Client: The target is a HicA family toxin from a Sphingomonas type II toxin-antitoxin system: MTRIAKLYAAVLANPKTAITFAEFERLLRATGFVLVRIKGSHRHYDVPQVFTVLPDGKAVKVYLVRRFLEIVDEHGLHVEI

The starting binder is a nanobody, numbered sequentially along its chain: QVQLQESGGGLVQAGGSLRLSCAASRSLPSITFMNWYRQPPGMQRELVATIGSRDGANYADSVKGRFTISRDRARNTVYLQMNSLKPEDTGVYYCNALAISLRSDNDPNYWGQGTQVTVSS

A model of the two together, with the target as the first chain:
Amino acid sequence: MTRIAKLYAAVLANPKTAITFAEFERLLRATGFVLVRIKGSHRHYDVPQVFTVLPDGKAVKVYLVRRFLEIVDEHGLHVEI
Amino acid sequence: QVQLQESGGGLVQAGGSLRLSCAASRSLPSITFMNWYRQPPGMQRELVATIGSRDGANYADSVKGRFTISRDRARNTVYLQMNSLKPEDTGVYYCNALAISLRSDNDPNYWGQGTQVTVSS
Repeated sequence: MTRIAKLYAAVLANPKTAITFAEFERLLRATGFVLVRIKGSHRHYDVPQVFTVLPDGKAVKVYLVRRFLEIVDEHGLHVEI
Repeated sequence: QVQLQESGGGLVQAGGSLRLSCAASRSLPSITFMNWYRQPPGMQRELVATIGSRDGANYADSVKGRFTISRDRARNTVYLQMNSLKPEDTGVYYCNALAISLRSDNDPNYWGQGTQVTVSS
């Protein structure tokens, strides 16, 4: 099982699972999100839809993980597991 | 509270088939994902298959082409059809349902108790 598959399995099992912002961005890119702009701490992704994320220290707030999972479902995104 | 109950596990020879069922105690209108995990003996639990609210399915590489996840919304049941079973598929299989809402910071997360699958050579 790849590192990305482990990350996705963990957040799918519990969106409150502690992951780093770096891990979250790897998950985004592996899912097909494309980073189009960085402004300060904000990372703007635009595919499949606009999704702006920012770190919380080295971590990521749970609402961003929830939003990621909702986007995966809404667009039928393929996550390699 | 929703209760998930797995069934359909058992002992089967390599090359055989099993169909696992995961029945919910009531309708699950807010569920975003229904998932199957498995825990092989002495190993960590791993994600096997996932199905989204629009029936998009994803599978672990180790089961692609052999396993099929599906659901029957009228019966509040998710299935895992397991074909061409291998000894490596032995483990406890868990059903999981995750509900995510745009307007809630509560994510109901339901797990079944697991069903044993044993594949003998």

Where does it sit?

Consultant: On two helical stretches of the target, around L12 and from Y63 to H75, and on loops at P15 and from G76 to I81. Every structure and effect here is computed, resting on a predicted interface rather than a measurement.

Client: Could F33→Y in CDR1 give the binder a tighter hold?

Consultant: No, the predicted hold is looser. F33 lies against target L12, L69, V72 and D73. Tyrosine adds hydrogen bonds to the backbone of L69 and D73 but loses V72, suggesting that a hydroxyl suits this largely greasy patch poorly.

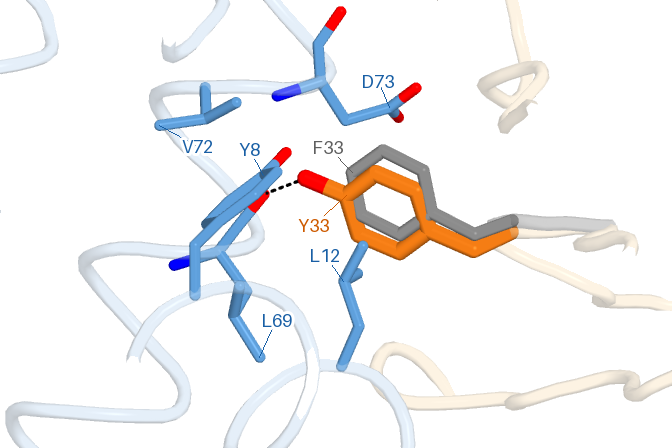
F33→Y, with the old side chain gray, the new one orange, and target residues including L12, L69, V72 and D73 blue. The close-ups each come from a single predicted structure, whose polar contacts are dashed; a bond that most other predictions lack is treated as absent in the text.

Client: Imagine the parent, our best design so far, with R54→Y and S101→H. How does affinity compare?

Consultant: Predicted affinity is far lower, with no reliable placement. R54 in CDR2 touches target E74 and bonds to its backbone, while S101 in CDR3 has no steady contact. Losing a positive charge beside acidic residues may hurt, but neither mutation is isolated.

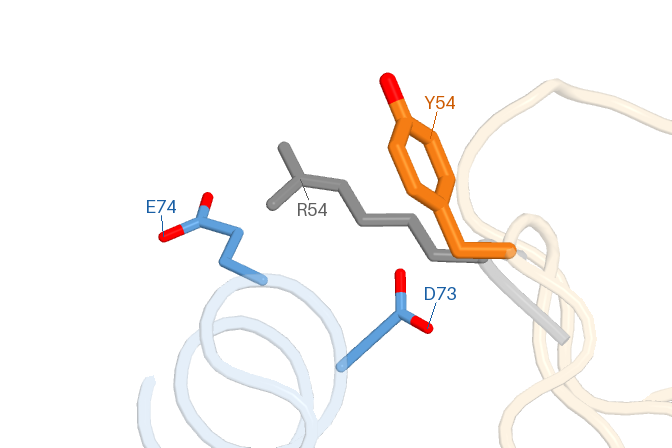
R54→Y near target D73 and E74, overlaid on the parent's pose.

Client: S53→R with I100→R: keep or toss?

Consultant: Toss; predicted binding is much worse, and the pose is uncertain. S53 in CDR2 hydrogen-bonds to target D73, and I100 in CDR3 rests on target R66 and L69. Arginine could crowd the first spot or repel R66 at the second.

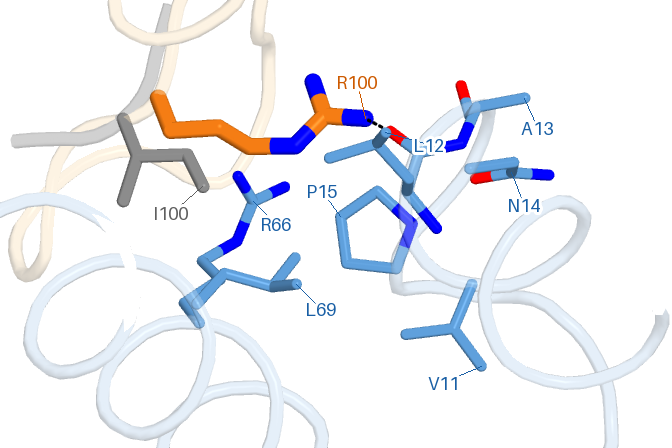
I100→R near target P15, R66 and L69.

Client: Claim: a design with F33→Y and Y59→P binds about as well as the parent. True or false?

Consultant: False; it is predicted to bind worse. Y33 again trades target V72 for backbone bonds, while position 59 in CDR2 only grazes target I81 with either residue. F33→Y alone already does harm, so proline's share is unclear.

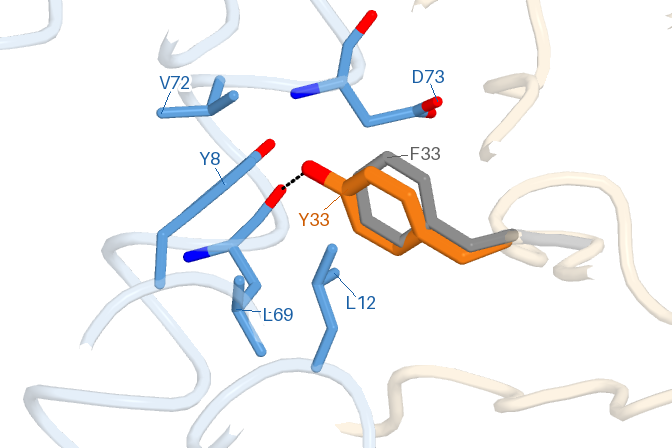
F33→Y among target L12, L69, V72 and D73.

Client: What happens to binding with N35→K and D107→Y?

Consultant: It is expected to drop sharply, and no dependable pose emerges. N35 in CDR1 touches target L12, an awkward neighbor for a charge. D107 in CDR3 forms a salt bridge with target R66, which tyrosine cannot replace. Either could be responsible.

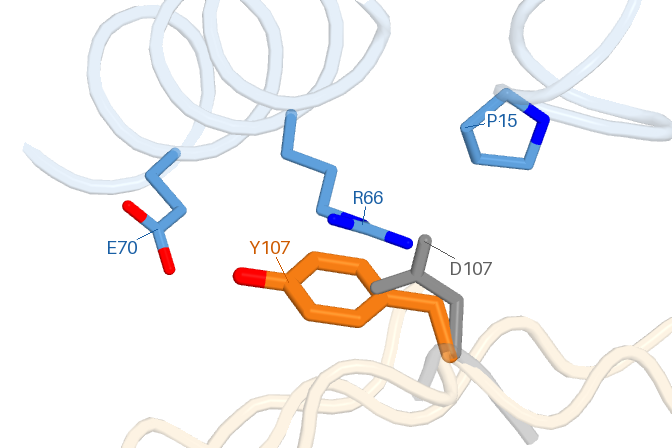
D107→Y near target P15, R66 and E70, overlaid on the parent's pose.

Client: Could S53→Y with S101→N tighten the hold?

Consultant: No, the modelled hold is far looser, without a trustworthy pose. S101 has no steady contact to lose, so I suspect the large ring replacing serine beside target D73, though the pair doesn't prove it.

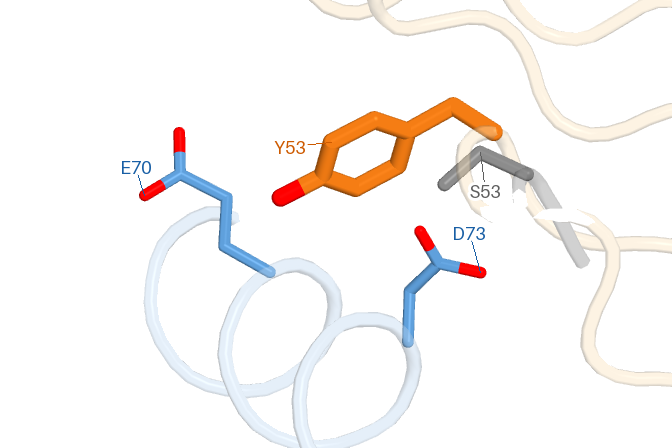
S53→Y near target E70 and D73.

Client: Imagine only S53→L and D105→T differ from the parent. How does affinity compare?

Consultant: It is predicted to be much lower, and the placement is unresolved. Leucine lacks serine's hydroxyl for bonding to target D73. D105 in CDR3 bonds to target R66 through its backbone, which threonine could retain, though the negative charge goes.

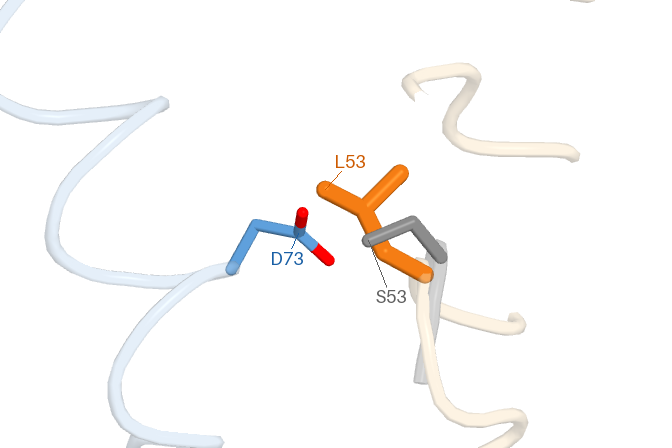
S53→L beside target D73, overlaid on the parent's pose.

Client: Y59→F: keep or toss?

Consultant: Either; predicted binding is about the same, so the parent stays. Both rings just brush target I81, and the hydroxyl seems dispensable.

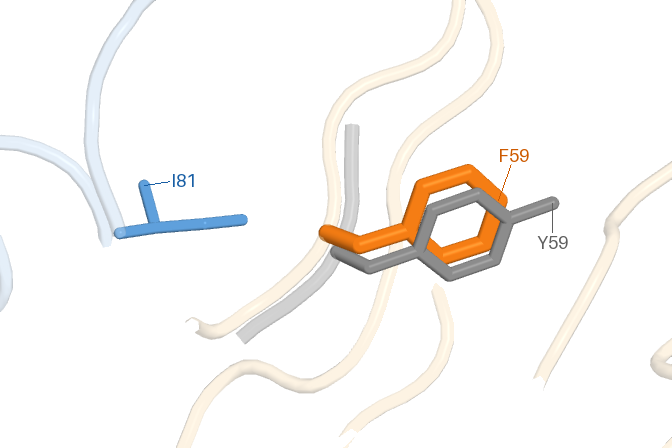
Y59→F beside target I81.

Client: Claim: N58→I and the parent bind about equally. True or false?

Consultant: False; it is predicted to bind far worse, with no settled pose. N58 in CDR2 hydrogen-bonds to target H78, which isoleucine's side chain cannot do. As this is a lone mutation, that polar contact looks important.

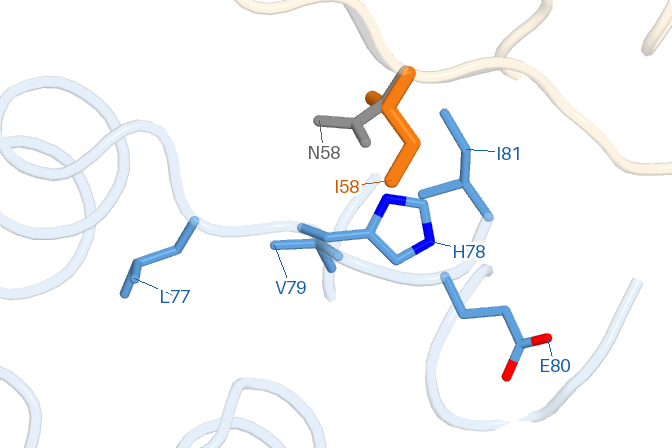
N58→I near target L77 through I81, overlaid on the parent's pose.

Client: What happens with G56→Y and S104→R?

Consultant: Predicted binding goes up, making this the new parent. G56 in CDR2 has no steady contact, whereas tyrosine reaches target G76. Position 104 in CDR3 only skims target R66 before and after. The added packing is a plausible cause, but the credit belongs to the pair.

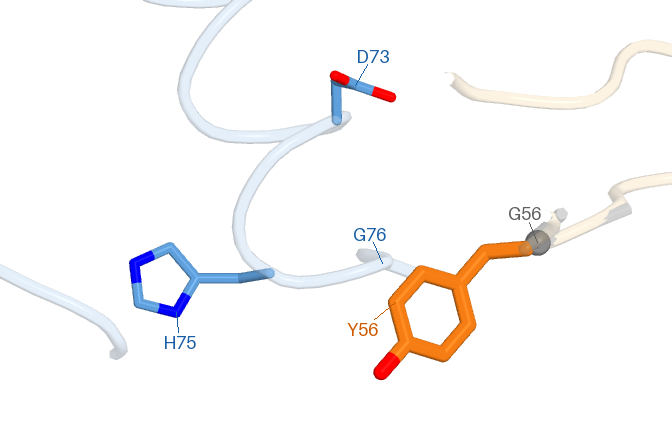
G56→Y near target D73, H75 and G76.

Client: Could N58→K with N96→I give a tighter hold?

Consultant: No, a far looser one is predicted, with the pose in doubt. In this parent, N58 bonds to target H78 and the backbone of L77 and V79, an arrangement that long, charged lysine probably cannot copy. N96 in CDR3 hardly reaches target L12, and its role is unresolved.

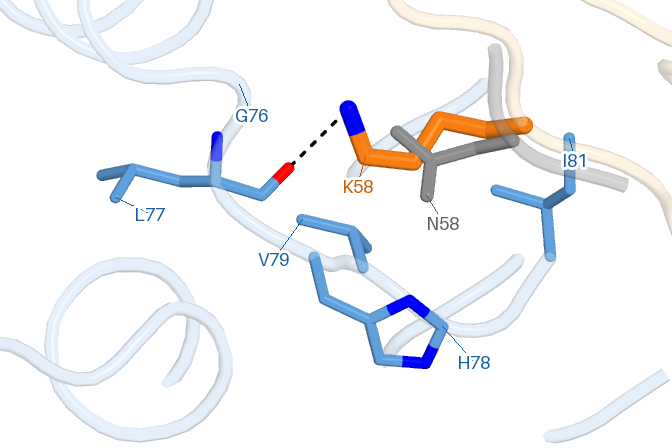
N58→K near target L77, H78 and V79.

Client: Imagine the parent with L98→F and D105→F, both in CDR3. How does affinity compare?

Consultant: Computed affinity is much lower. L98 sits against target L12 and P15; phenylalanine keeps P15 but exchanges L12 for L69. Position 105 loses a faint contact with target R66. The ring at 98 may fit poorly, though both mutations could contribute.

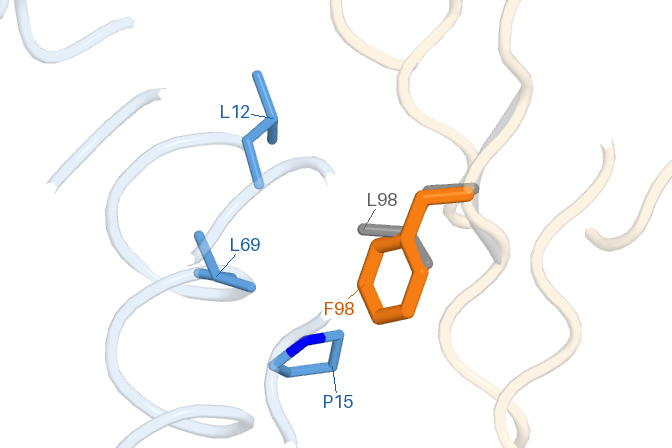
L98→F among target L12, P15 and L69.

Client: L102→S in CDR3: keep or toss?

Consultant: Keep; predicted binding improves, and this becomes the parent. Leucine leans on target R66, R67 and E70, all charged. Serine still touches both arginines and hydrogen-bonds to E70 through its backbone and side chain, apparently a better match for this polar surface.

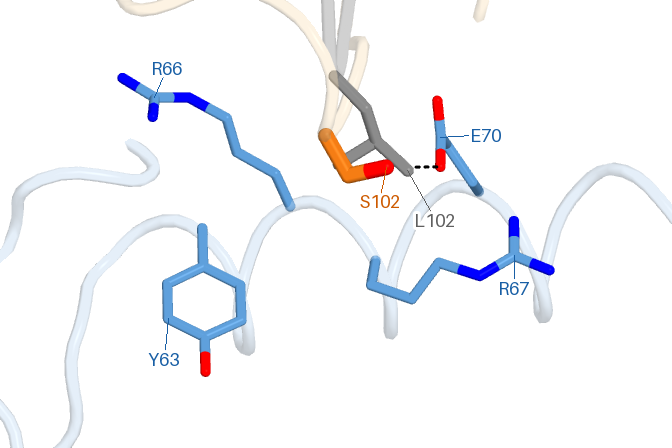
L102→S near target R66, R67 and E70.

Client: Claim: F33→L with I100→V binds about as well as the parent. True or false?

Consultant: False; the prediction is weaker binding. L33 keeps only target D73, losing L12, L69 and V72, while V100 swaps target P15 for E70. Both side chains shrink, and the lost hydrophobic packing probably explains the decline.

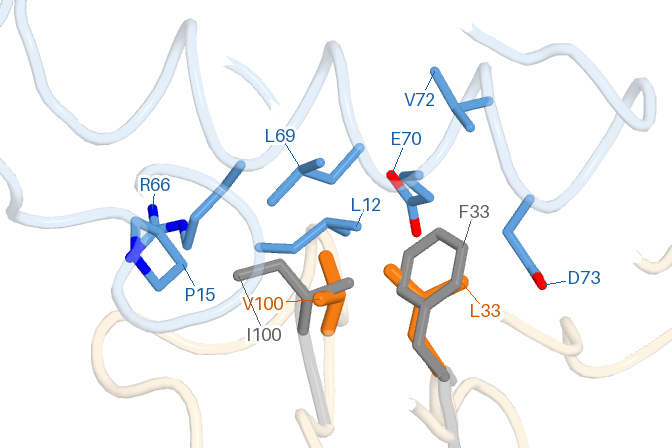
F33→L and I100→V near target L12, P15, L69, V72 and D73.

Client: What happens with S53→I and D107→I?

Consultant: Predicted binding falls steeply. I53 keeps the backbone bond to target D73 but loses the side-chain one. I107 still touches target P15 and R66 and adds V62, but the salt bridge disappears. Extra packing seems not to repay these polar losses.

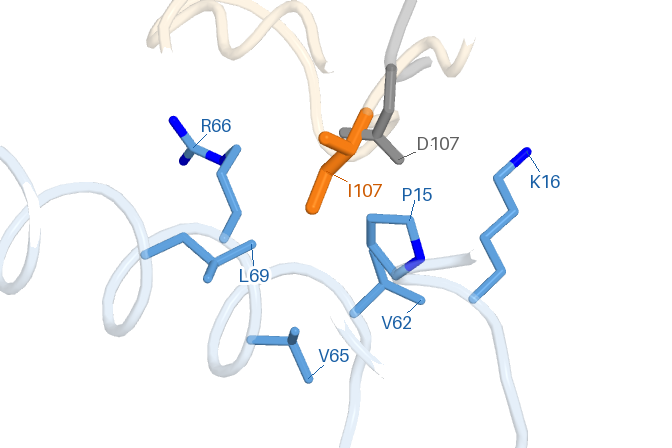
D107→I near target P15, V62 and R66.

Client: Could L98→F alone tighten the hold?

Consultant: No, the predicted hold is far looser. The ring touches target L12 and P15 just as leucine does, while the binder's framework W111 loses target A13. These contacts hardly explain so large a drop; extra bulk is one possibility.

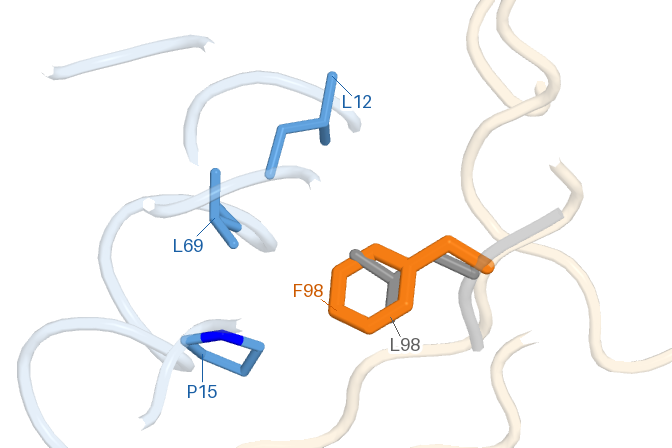
L98→F beside target L12, P15 and L69.

Client: Imagine the parent with I31→V and N106→T. How does affinity compare?

Consultant: Predicted affinity is higher, so both carry forward. I31 in CDR1 has no steady contact, but valine meets target D73 as the binder's T32 lets go. Position 106 in CDR3 stays marginal to target R66. The binder's N58 gains packing on target V79 and I81, while its Y37 loses backbone bonds to target A9 and A13. No single cause stands out.

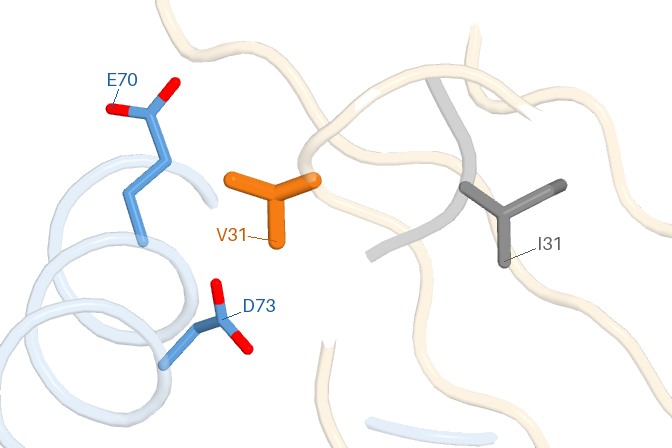
I31→V near target E70 and D73, with the old binder overlaid on the new pose.

Client: N58→L with D107→N: keep or toss?

Consultant: Toss; predicted binding is far worse, with no convincing pose. Leucine cannot make N58's side-chain hydrogen bonds at target H78 and V79, and neutral asparagine gives up the salt bridge to target R66. Either loss could matter.

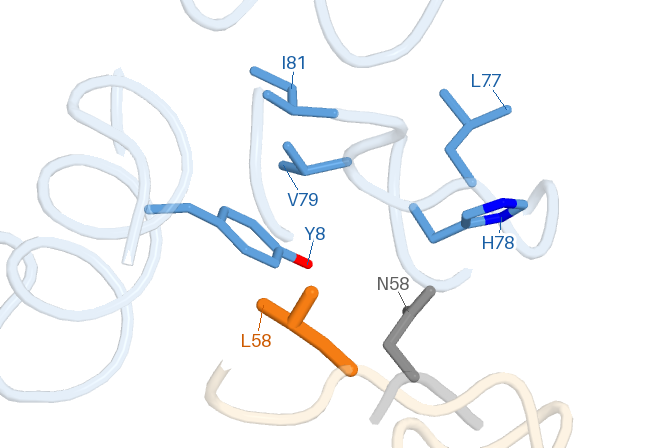
N58→L near target H78, V79 and I81.

Client: Which design is best overall?

Consultant: The one carrying I31→V, G56→Y, L102→S, S104→R and N106→T. It has a confidently modelled interface and is predicted to bind far better than the start: QVQLQESGGGLVQAGGSLRLSCAASRSLPSVTFMNWYRQPPGMQRELVATIGSRDYANYADSVKGRFTISRDRARNTVYLQMNSLKPEDTGVYYCNALAISSRRDTDPNYWGQGTQVTVSS

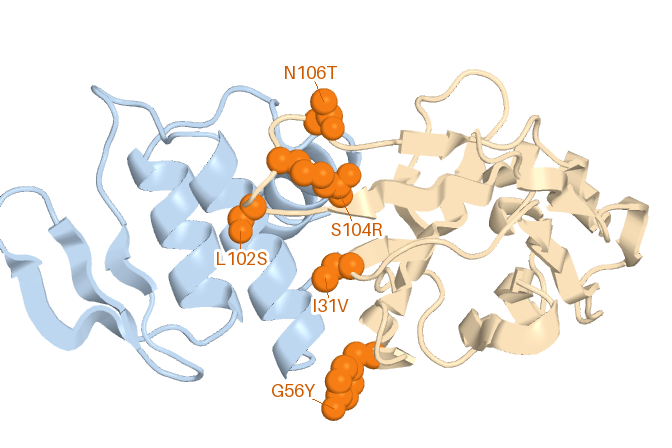
The final complex, with the target pale blue, the binder pale orange and the changed side chains as orange spheres.

Client: What does this target want from a binder?

Consultant: The predictions favor a closely fitted hydrophobic center with polar edges. Single mutations support phenylalanine at binder position 33 over target L12, L69 and V72, and leucine at 98 against target L12 and P15. They also support asparagine at 58, bonding to target H78, and serine at 102, bonding to target E70.

Paired mutations suggest, less firmly, keeping the binder's S53 by target D73, R54 by E74, I100 on L69 and D107 paired with R66. They also favor Y56 with R104, and V31 with T106.

The predictions argue against tyrosine at 33, phenylalanine at 98, bulky residues at 53, and giving up the amide at 58 or the negative charge at 107.